Mutating a minibinder against UPF0122 protein I4Q36_01460

The binder covers a mostly helical surface near the N-terminus of its target, the UPF0122 protein I4Q36_01460 from Bacilli. Valine and phenylalanine side chains form a nonpolar patch there, with amide side chains beside it and acidic ones at its edges.

The target sequence is: MTVSSFVRMNQLFGFYQSLLTLRQQEMLSLYYEEDYSLAEISEHYQISRQAVHDTIKRSEKALEQYEENLHLLERRLQREQWLDALEEQIDNKAAILAIVQQLRDYDE

The starting design, a minibinder of 77 residues, is: MSEEARELYERFRGDRRFRFFLSIAIRYYRRERRRPRSREEALRLIEEMYEALAEQGLSEEMAEVIREIFRYELLGE

The two are predicted to dock like this:
Amino acid sequence: MTVSSFVRMNQLFGFYQSLLTLRQQEMLSLYYEEDYSLAEISEHYQISRQAVHDTIKRSEKALEQYEENLHLLERRLQREQWLDALEEQIDNKAAILAIVQQLRDYDE
Amino acid sequence: MSEEARELYERFRGDRRFRFFLSIAIRYYRRERRRPRSREEALRLIEEMYEALAEQGLSEEMAEVIREIFRYELLGE
Repeated sequence: MTVSSFVRMNQLFGFYQSLLTLRQQEMLSLYYEEDYSLAEISEHYQISRQAVHDTIKRSEKALEQYEENLHLLERRLQREQWLDALEEQIDNKAAILAIVQQLRDYDE
Repeated sequence: MSEEARELYERFRGDRRFRFFLSIAIRYYRRERRRPRSREEALRLIEEMYEALAEQGLSEEMAEVIREIFRYELLGE
């Protein structure tokens, strides 16, 4: 698993975990938060490694689908970019007001 | 870990975003610590984490502190 994918999944899980089934939530928590391997999860549930892998992949797909519809991660990233710009431009009133207007318009 | 990095760490340690991404980096590091790797592979992993954190909206200063922590944990420096 790439670093970028791991970071993204942790963020999506943070936003959307309550929308998953309890089994999916528990399995993703073991995998992403508790650092369990597929083999360790397989032993925990007494199911095949393939069944674990399939459940994790379906859960990841569900997280991505929630993001495609709700955009909570995308919105946070945009908001963070504007906050960084405000800090960078703290002495430039015109720049600050422009960014504030972007923030006010964002959900329109 | 450098004195500058330690000072930045103390500045950021109470910040919720810093702590969130630091926890993610630590969890990824624990996975990677299980595998032997060369210095070159370790440096590549450290830079991949830095890039991933910056791409996900972590500030450059916060990502730099996490990079220094990761360098210390993987390379002993």

The binder meets this surface with its second and third helices. Each round mutates the current lead, meaning the best design so far, and compares the variant with it. All structures and outcomes here reflect how a prediction model sees the interface, and none was measured in a laboratory.

1. What happens with tryptophan in place of Arg31? This arginine, on the binder's second helix, rests against target Phe6, hydrogen-bonds to the backbone of target Tyr31 and forms a salt bridge with target Asp35. Result: The variant underperforms the starting design in silico by a wide margin, and no reliable bound arrangement emerges. Tryptophan offers packing surface but probably cannot replace the arginine's polar interactions.

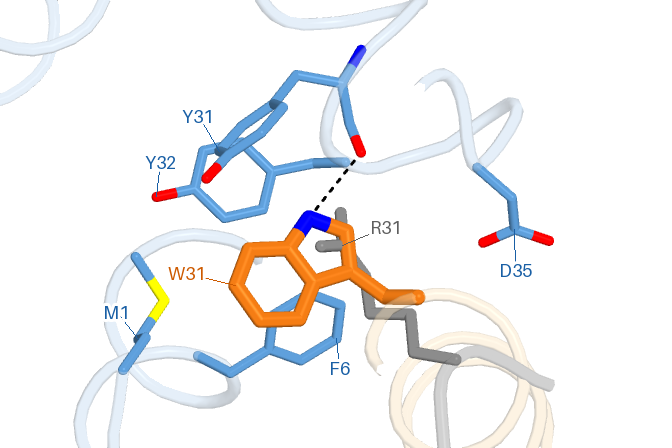
Tryptophan (orange) in place of binder Arg31 (gray), with target Met1, Phe6, Tyr31, Tyr32 and Asp35 in blue. Throughout, dashed lines are the polar contacts of just the one model drawn; some don't hold up in repeat predictions, and the text doesn't count them.

2. How does the binder fare with histidine in place of Phe21, a second-helix residue lying against target Val7 and Gln11? Result: It falls far short of the current lead in silico, and its placement on the target becomes uncertain. A smaller, more polar ring is likely a poor partner for the valine.

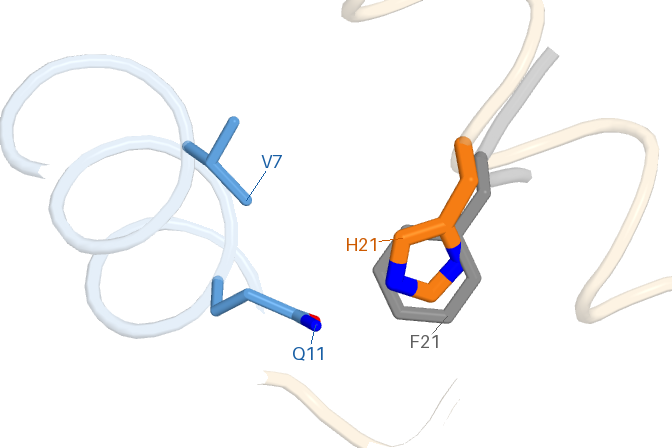
Histidine in place of binder Phe21, beside target Val7 and Gln11.

3. What comes of isoleucine in place of Arg30, which sits on the second helix and only grazes target Asp35? Result: This mutation underperforms badly in silico, leaving no dependable model of the complex. So slight a contact does not explain the loss, though positive charge near the acidic residue may matter.

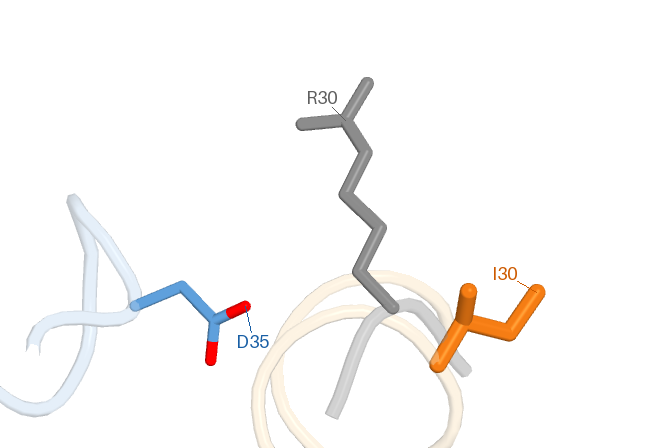
Isoleucine in place of binder Arg30 near target Asp35, with the variant superimposed on the earlier design's pose.

4. What about tyrosine in place of Phe21, the binder ring that contacts target Val7 and Gln11? Result: The variant underperforms in silico. The tyrosine lies against target Gln11 and hydrogen-bonds to it, but the Val7 contact is gone. The new bond apparently does not make up for the lost nonpolar packing.

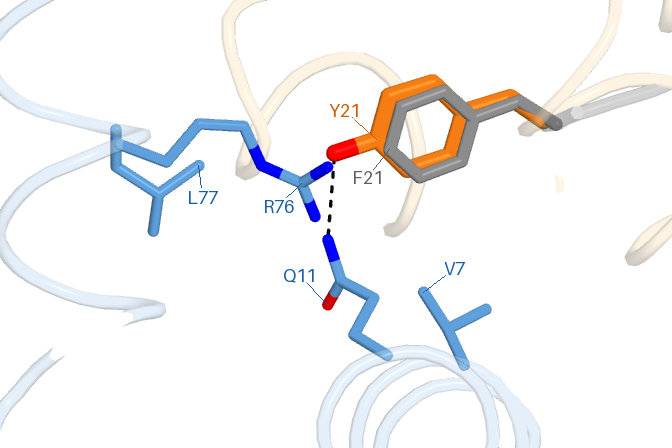
Tyrosine in place of binder Phe21, with target Val7, Gln11, Arg76 and Leu77.

5. How does valine in place of Arg31 compare, given that the arginine reaches target Phe6, Tyr31 and Asp35? Result: In silico it underperforms heavily, and the binder cannot be placed with confidence. Valine is short and uncharged, so it presumably leaves the target's backbone and carboxylate without a partner at this position.

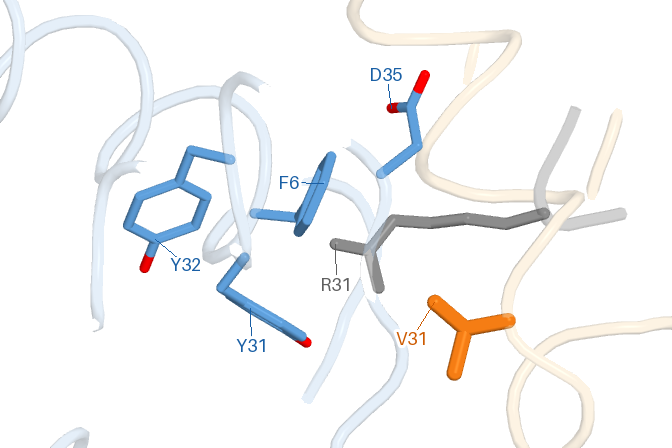
Valine in place of binder Arg31, with target Phe6, Tyr31, Tyr32 and Asp35.

6. What follows from tyrosine in place of Arg17 together with leucine in place of Glu55? Arg17, on the second helix, lies against target Glu80 in a salt bridge, while Glu55, on the third, brushes target Ser4 and Leu77. Result: The pair underperforms in silico, with no trustworthy docking. Losing the salt bridge is a plausible cause, but the effects of the two mutations cannot be separated.

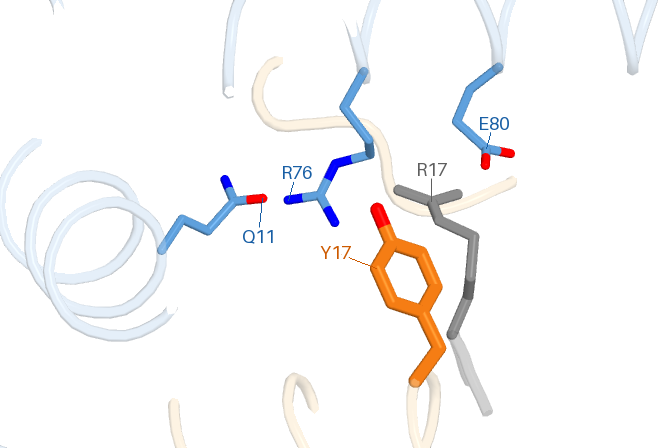
Tyrosine in place of binder Arg17, with target Gln11, Arg76 and Glu80.

7. What is the effect of tyrosine in place of Arg31, the binder's link to target Phe6, Tyr31 and Asp35? Result: This variant also underperforms in silico, and its bound position is unresolved. With tryptophan, valine and tyrosine all trailing arginine, the site seems to favor a long, positively charged hydrogen-bond donor.

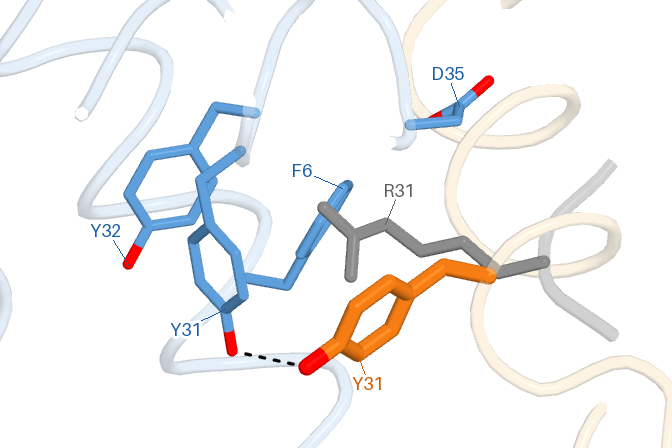
Tyrosine in place of binder Arg31, shown with target Phe6, Tyr31, Tyr32 and Asp35.

8. What does leucine in place of Met49 do, where the third helix meets target Val3? Result: The variant ties with the current lead in silico and is not kept. Leucine only skims Val3, and binder Glu48 loses its packing there, while binder Tyr28 gains a hydrogen bond to that valine's backbone. These shifts may offset one another.

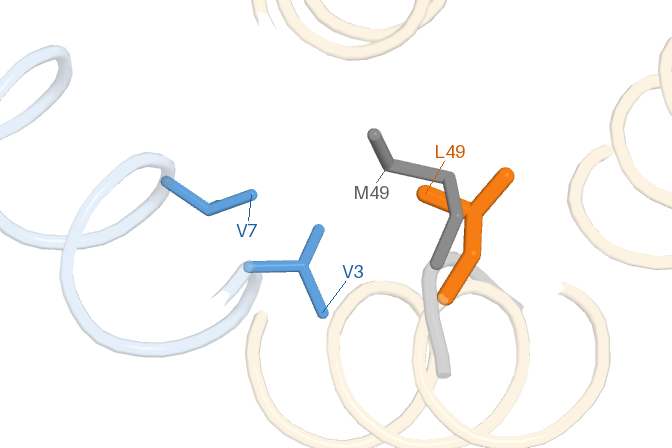
Leucine in place of binder Met49, near target Val3 and Val7.

9. How does the design respond to asparagine in place of Gln56? This third-helix glutamine contacts target Val7 and Gln11 and hydrogen-bonds to the latter. Result: The variant outperforms the starting design in silico and becomes the current lead. Asparagine keeps the Val7 contact, hydrogen-bonds to target Ser4 and uses its own backbone to bond with Gln11. An amide shorter by one carbon may suit the spacing here better.

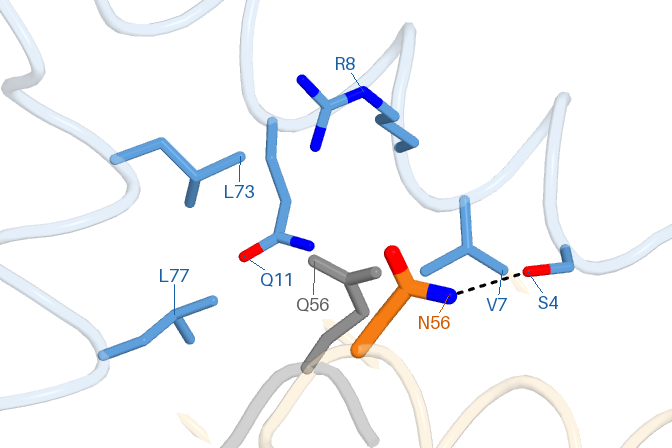
Asparagine in place of binder Gln56, among target Ser4, Val7, Arg8, Gln11, Leu73 and Leu77.

10. What happens with glutamate in place of Asn56, which touches target Val7 and bonds to target Ser4 and Gln11? Result: It underperforms sharply in silico. Glutamate contacts target Val7 and Arg8 and bonds to Gln11 through both backbone and side chain. However, the Ser4 bond disappears, as does a hydrogen bond from binder Arg31 to target Tyr31. The added length and negative charge may unsettle the wider fit.

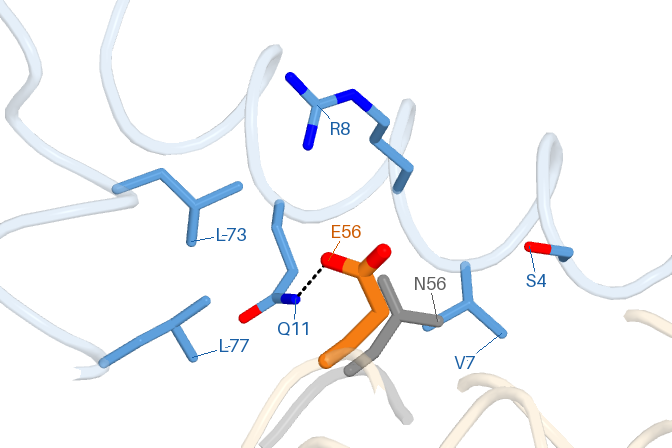
Glutamate in place of binder Asn56, with target residues including Ser4, Val7, Arg8 and Gln11.

11. How does isoleucine in place of Phe21 fare, where the binder's ring spans target Val7 and Gln11? Result: The variant underperforms by a large margin in silico. Isoleucine retains only the Gln11 contact. Binder Met49 also comes away from target Val3, and the backbone of binder Asn56 loses its bond to Gln11. Nonpolar character alone seems insufficient without the phenyl ring's reach and shape.

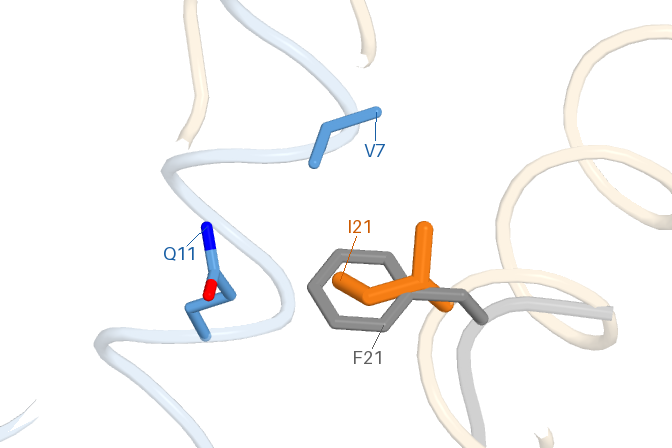
Isoleucine in place of binder Phe21, next to target Val7 and Gln11.

12. What comes of methionine in place of Glu48 plus leucine in place of Asn56? On the third helix, Glu48 lightly touches target Val3, while Asn56 engages target Ser4, Val7 and Gln11. Result: Together they underperform severely in silico, and the prediction settles on no clear complex. Leucine cannot form the asparagine's side-chain hydrogen bond, which may contribute, but either mutation could be responsible.

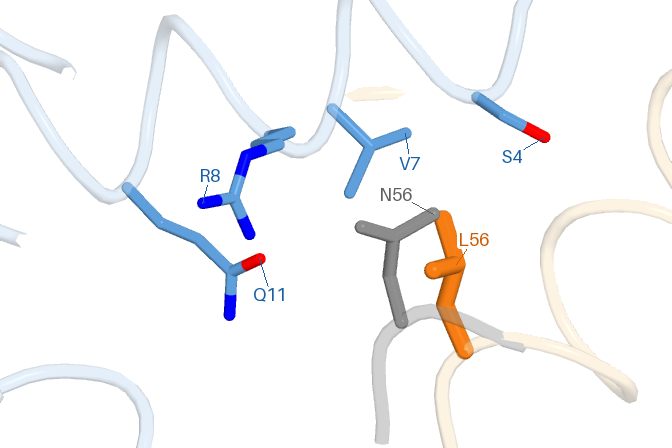
Leucine in place of binder Asn56, with target Ser4, Val7, Arg8 and Gln11.

13. What about tyrosine in place of Ile24, a second-helix residue nestled against target Phe6, Val7 and Asn10? Result: In silico, the variant greatly underperforms the current lead and has no well-defined binding position. This spot lies in the middle of the interface, where a large ring probably has too little room.

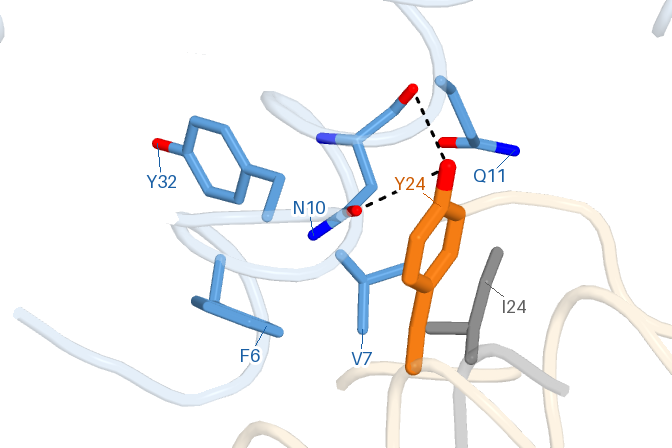
Tyrosine in place of binder Ile24, with target Phe6, Val7, Asn10, Gln11 and Tyr32.

14. What is the effect of alanine in place of Tyr29, a second-helix residue with no persistent contact to the target? Result: The variant outperforms the current lead in silico and takes over from it. Alanine makes no lasting contact either, but neighboring binder Tyr28 gains a hydrogen bond to the backbone of target Met1 and packing against target Thr2. Binder Arg27 loses its bond to the backbone of target Tyr32, and binder Ala52 eases away from target Val3 and Ser4. The benefit is presumably indirect, perhaps arising from alanine's strong preference for helices.

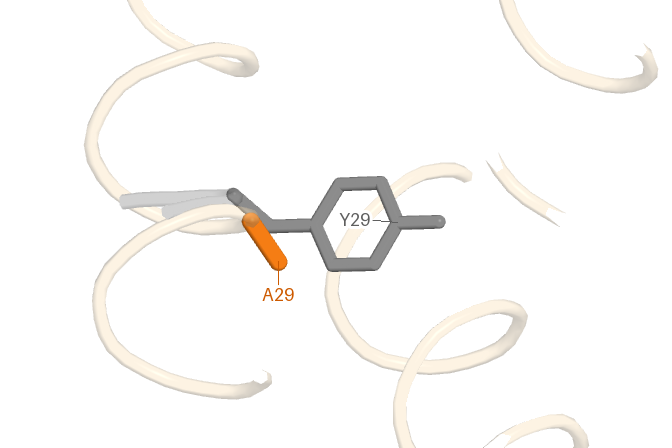
Alanine in place of binder Tyr29, with no target residue near enough to show.

15. What does glutamate in place of Arg11 do, at a site on the binder's first helix that makes no regular contact with the target? Result: The two designs are about level in silico, so arginine stays. Glutamate does not engage the target either, which likely explains why reversing the charge matters so little.

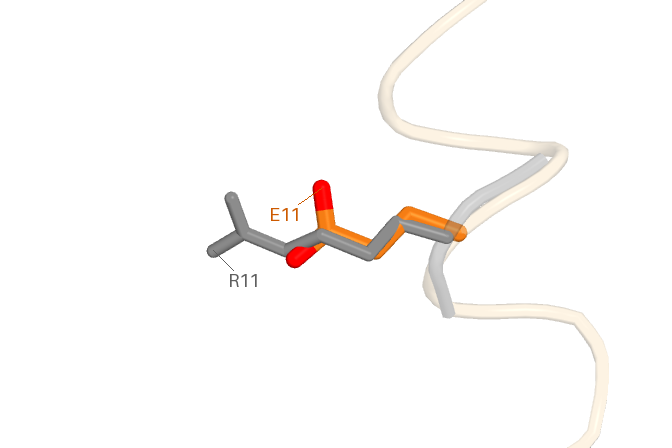
Glutamate in place of binder Arg11, with the target too distant to appear.

16. How does the binder respond to tyrosine in place of Phe20 along with aspartate in place of Glu48? Phe20, on the second helix, rests on target Gln11, and Glu48 now rests on target Val3. Result: Performance in silico is essentially unchanged, and neither mutation is kept. Both contacts persist, and the tyrosine adds a hydrogen bond to the backbone of target Asn10. Both conservative changes may be tolerated, or their effects may cancel.

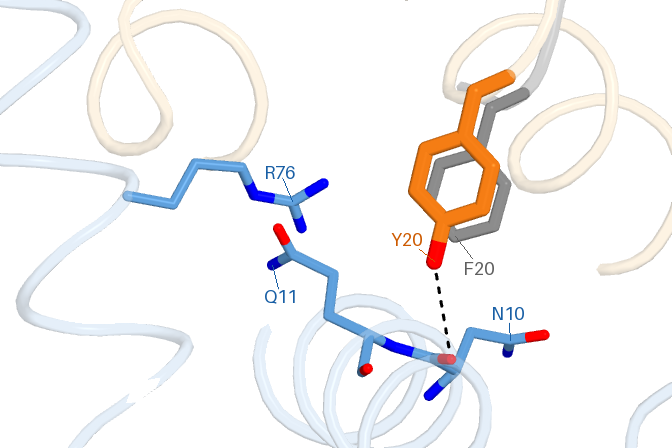
Tyrosine in place of binder Phe20, with target Asn10, Gln11 and Arg76.

17. What follows from methionine in place of Arg34, which reaches from the second helix to form a salt bridge with target Asp35? Result: The variant roughly matches the current lead in silico and is set aside. Methionine has no consistent contact with the target, while binder Arg27 regains its bond to the backbone of target Tyr32. The salt bridge appears dispensable, perhaps because binder Arg31 can also pair with Asp35.

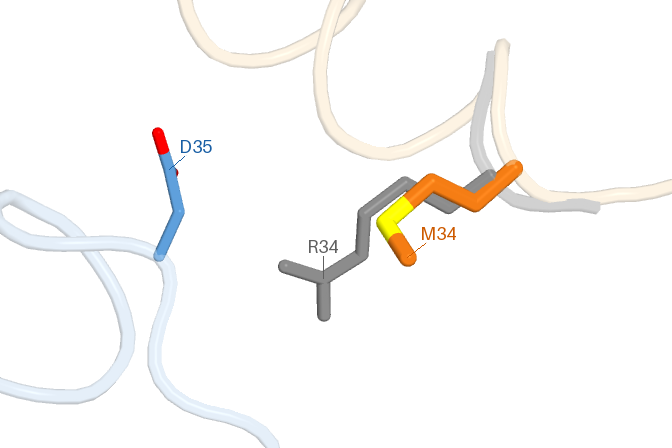
Methionine in place of binder Arg34, near target Asp35.

18. How does isoleucine in place of Arg27 compare? This second-helix arginine lies along target Phe6 and Glu33 and hydrogen-bonds to target Asn10. Result: It is on a par with the current lead in silico, and arginine is retained. Isoleucine contacts target Glu33 and Asp35, and binder Phe20 picks up a contact with Asn10. The new packing may compensate for the missing hydrogen bond.

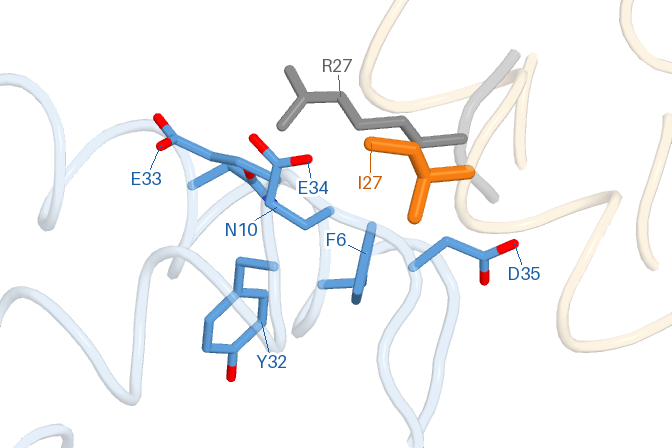
Isoleucine in place of binder Arg27, with target residues including Phe6, Asn10, Glu33 and Asp35.

19. What happens with valine in place of Ile24 and valine in place of Ala52? Binder Ile24 sits against target Phe6, Val7 and Asn10, while Ala52, on the third helix, just grazes target Val3 and Val7. Result: The pair outperforms the current lead in silico, and both mutations are kept. Val24 keeps the isoleucine's partners, and Val52 fits against target Val3, Ser4 and Val7. Binder Phe20 gains contact with target Asn10. Binder Arg17 adds a salt bridge to target Asp84 and stops packing against target Glu80, though it remains paired with it. Trimming one side chain while enlarging another may seat the helices more evenly, but neither mutation was tested alone.

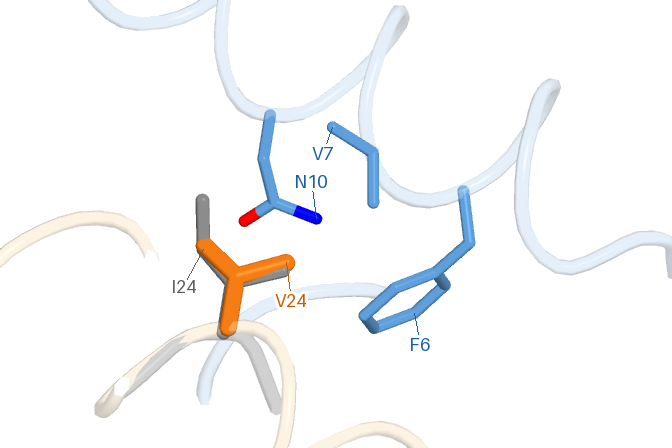
Valine in place of binder Ile24, with target Phe6, Val7 and Asn10.

The best design overall is the one from round 19, which far outperforms the starting design in silico and has a confidently predicted interface. It carries valine in place of Ile24, alanine in place of Tyr29, valine in place of Ala52 and asparagine in place of Gln56.

Its sequence is: MSEEARELYERFRGDRRFRFFLSVAIRYARRERRRPRSREEALRLIEEMYEVLAENGLSEEMAEVIREIFRYELLGE

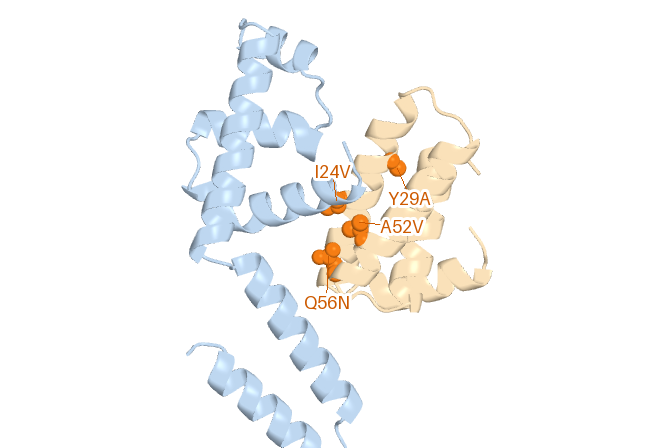
The whole final complex, with the target in pale blue, the binder in pale orange and the side chains that differ from the start as orange spheres.

What does this target want from a binder? The predictions favor closely fitted nonpolar side chains over target Val3, Phe6 and Val7. Binder position 21 does best with phenylalanine, ahead of histidine, tyrosine and isoleucine. Valines at binder positions 24 and 52 are favored as a pair, and binder Phe20, Tyr28, Glu48 and Met49 complete the modelled packing. Alanine is preferred to tyrosine at binder position 29, although neither makes steady contact with the target.

Around that patch, the predictions favor matched polar groups. Binder Arg31 pairs with target Asp35 and bonds to target Tyr31, while binder Arg17 pairs with target Glu80 and Asp84. Binder position 56 does best with the short, neutral amide of asparagine, which bonds to target Gln11 in the final model. Binder positions 11, 27, 34 and 49 each tolerate the one alternative tried.

On the binder, the predictions argue against replacing Phe21 or Arg31, and against tyrosine at position 24, isoleucine at position 30 or glutamate at position 56.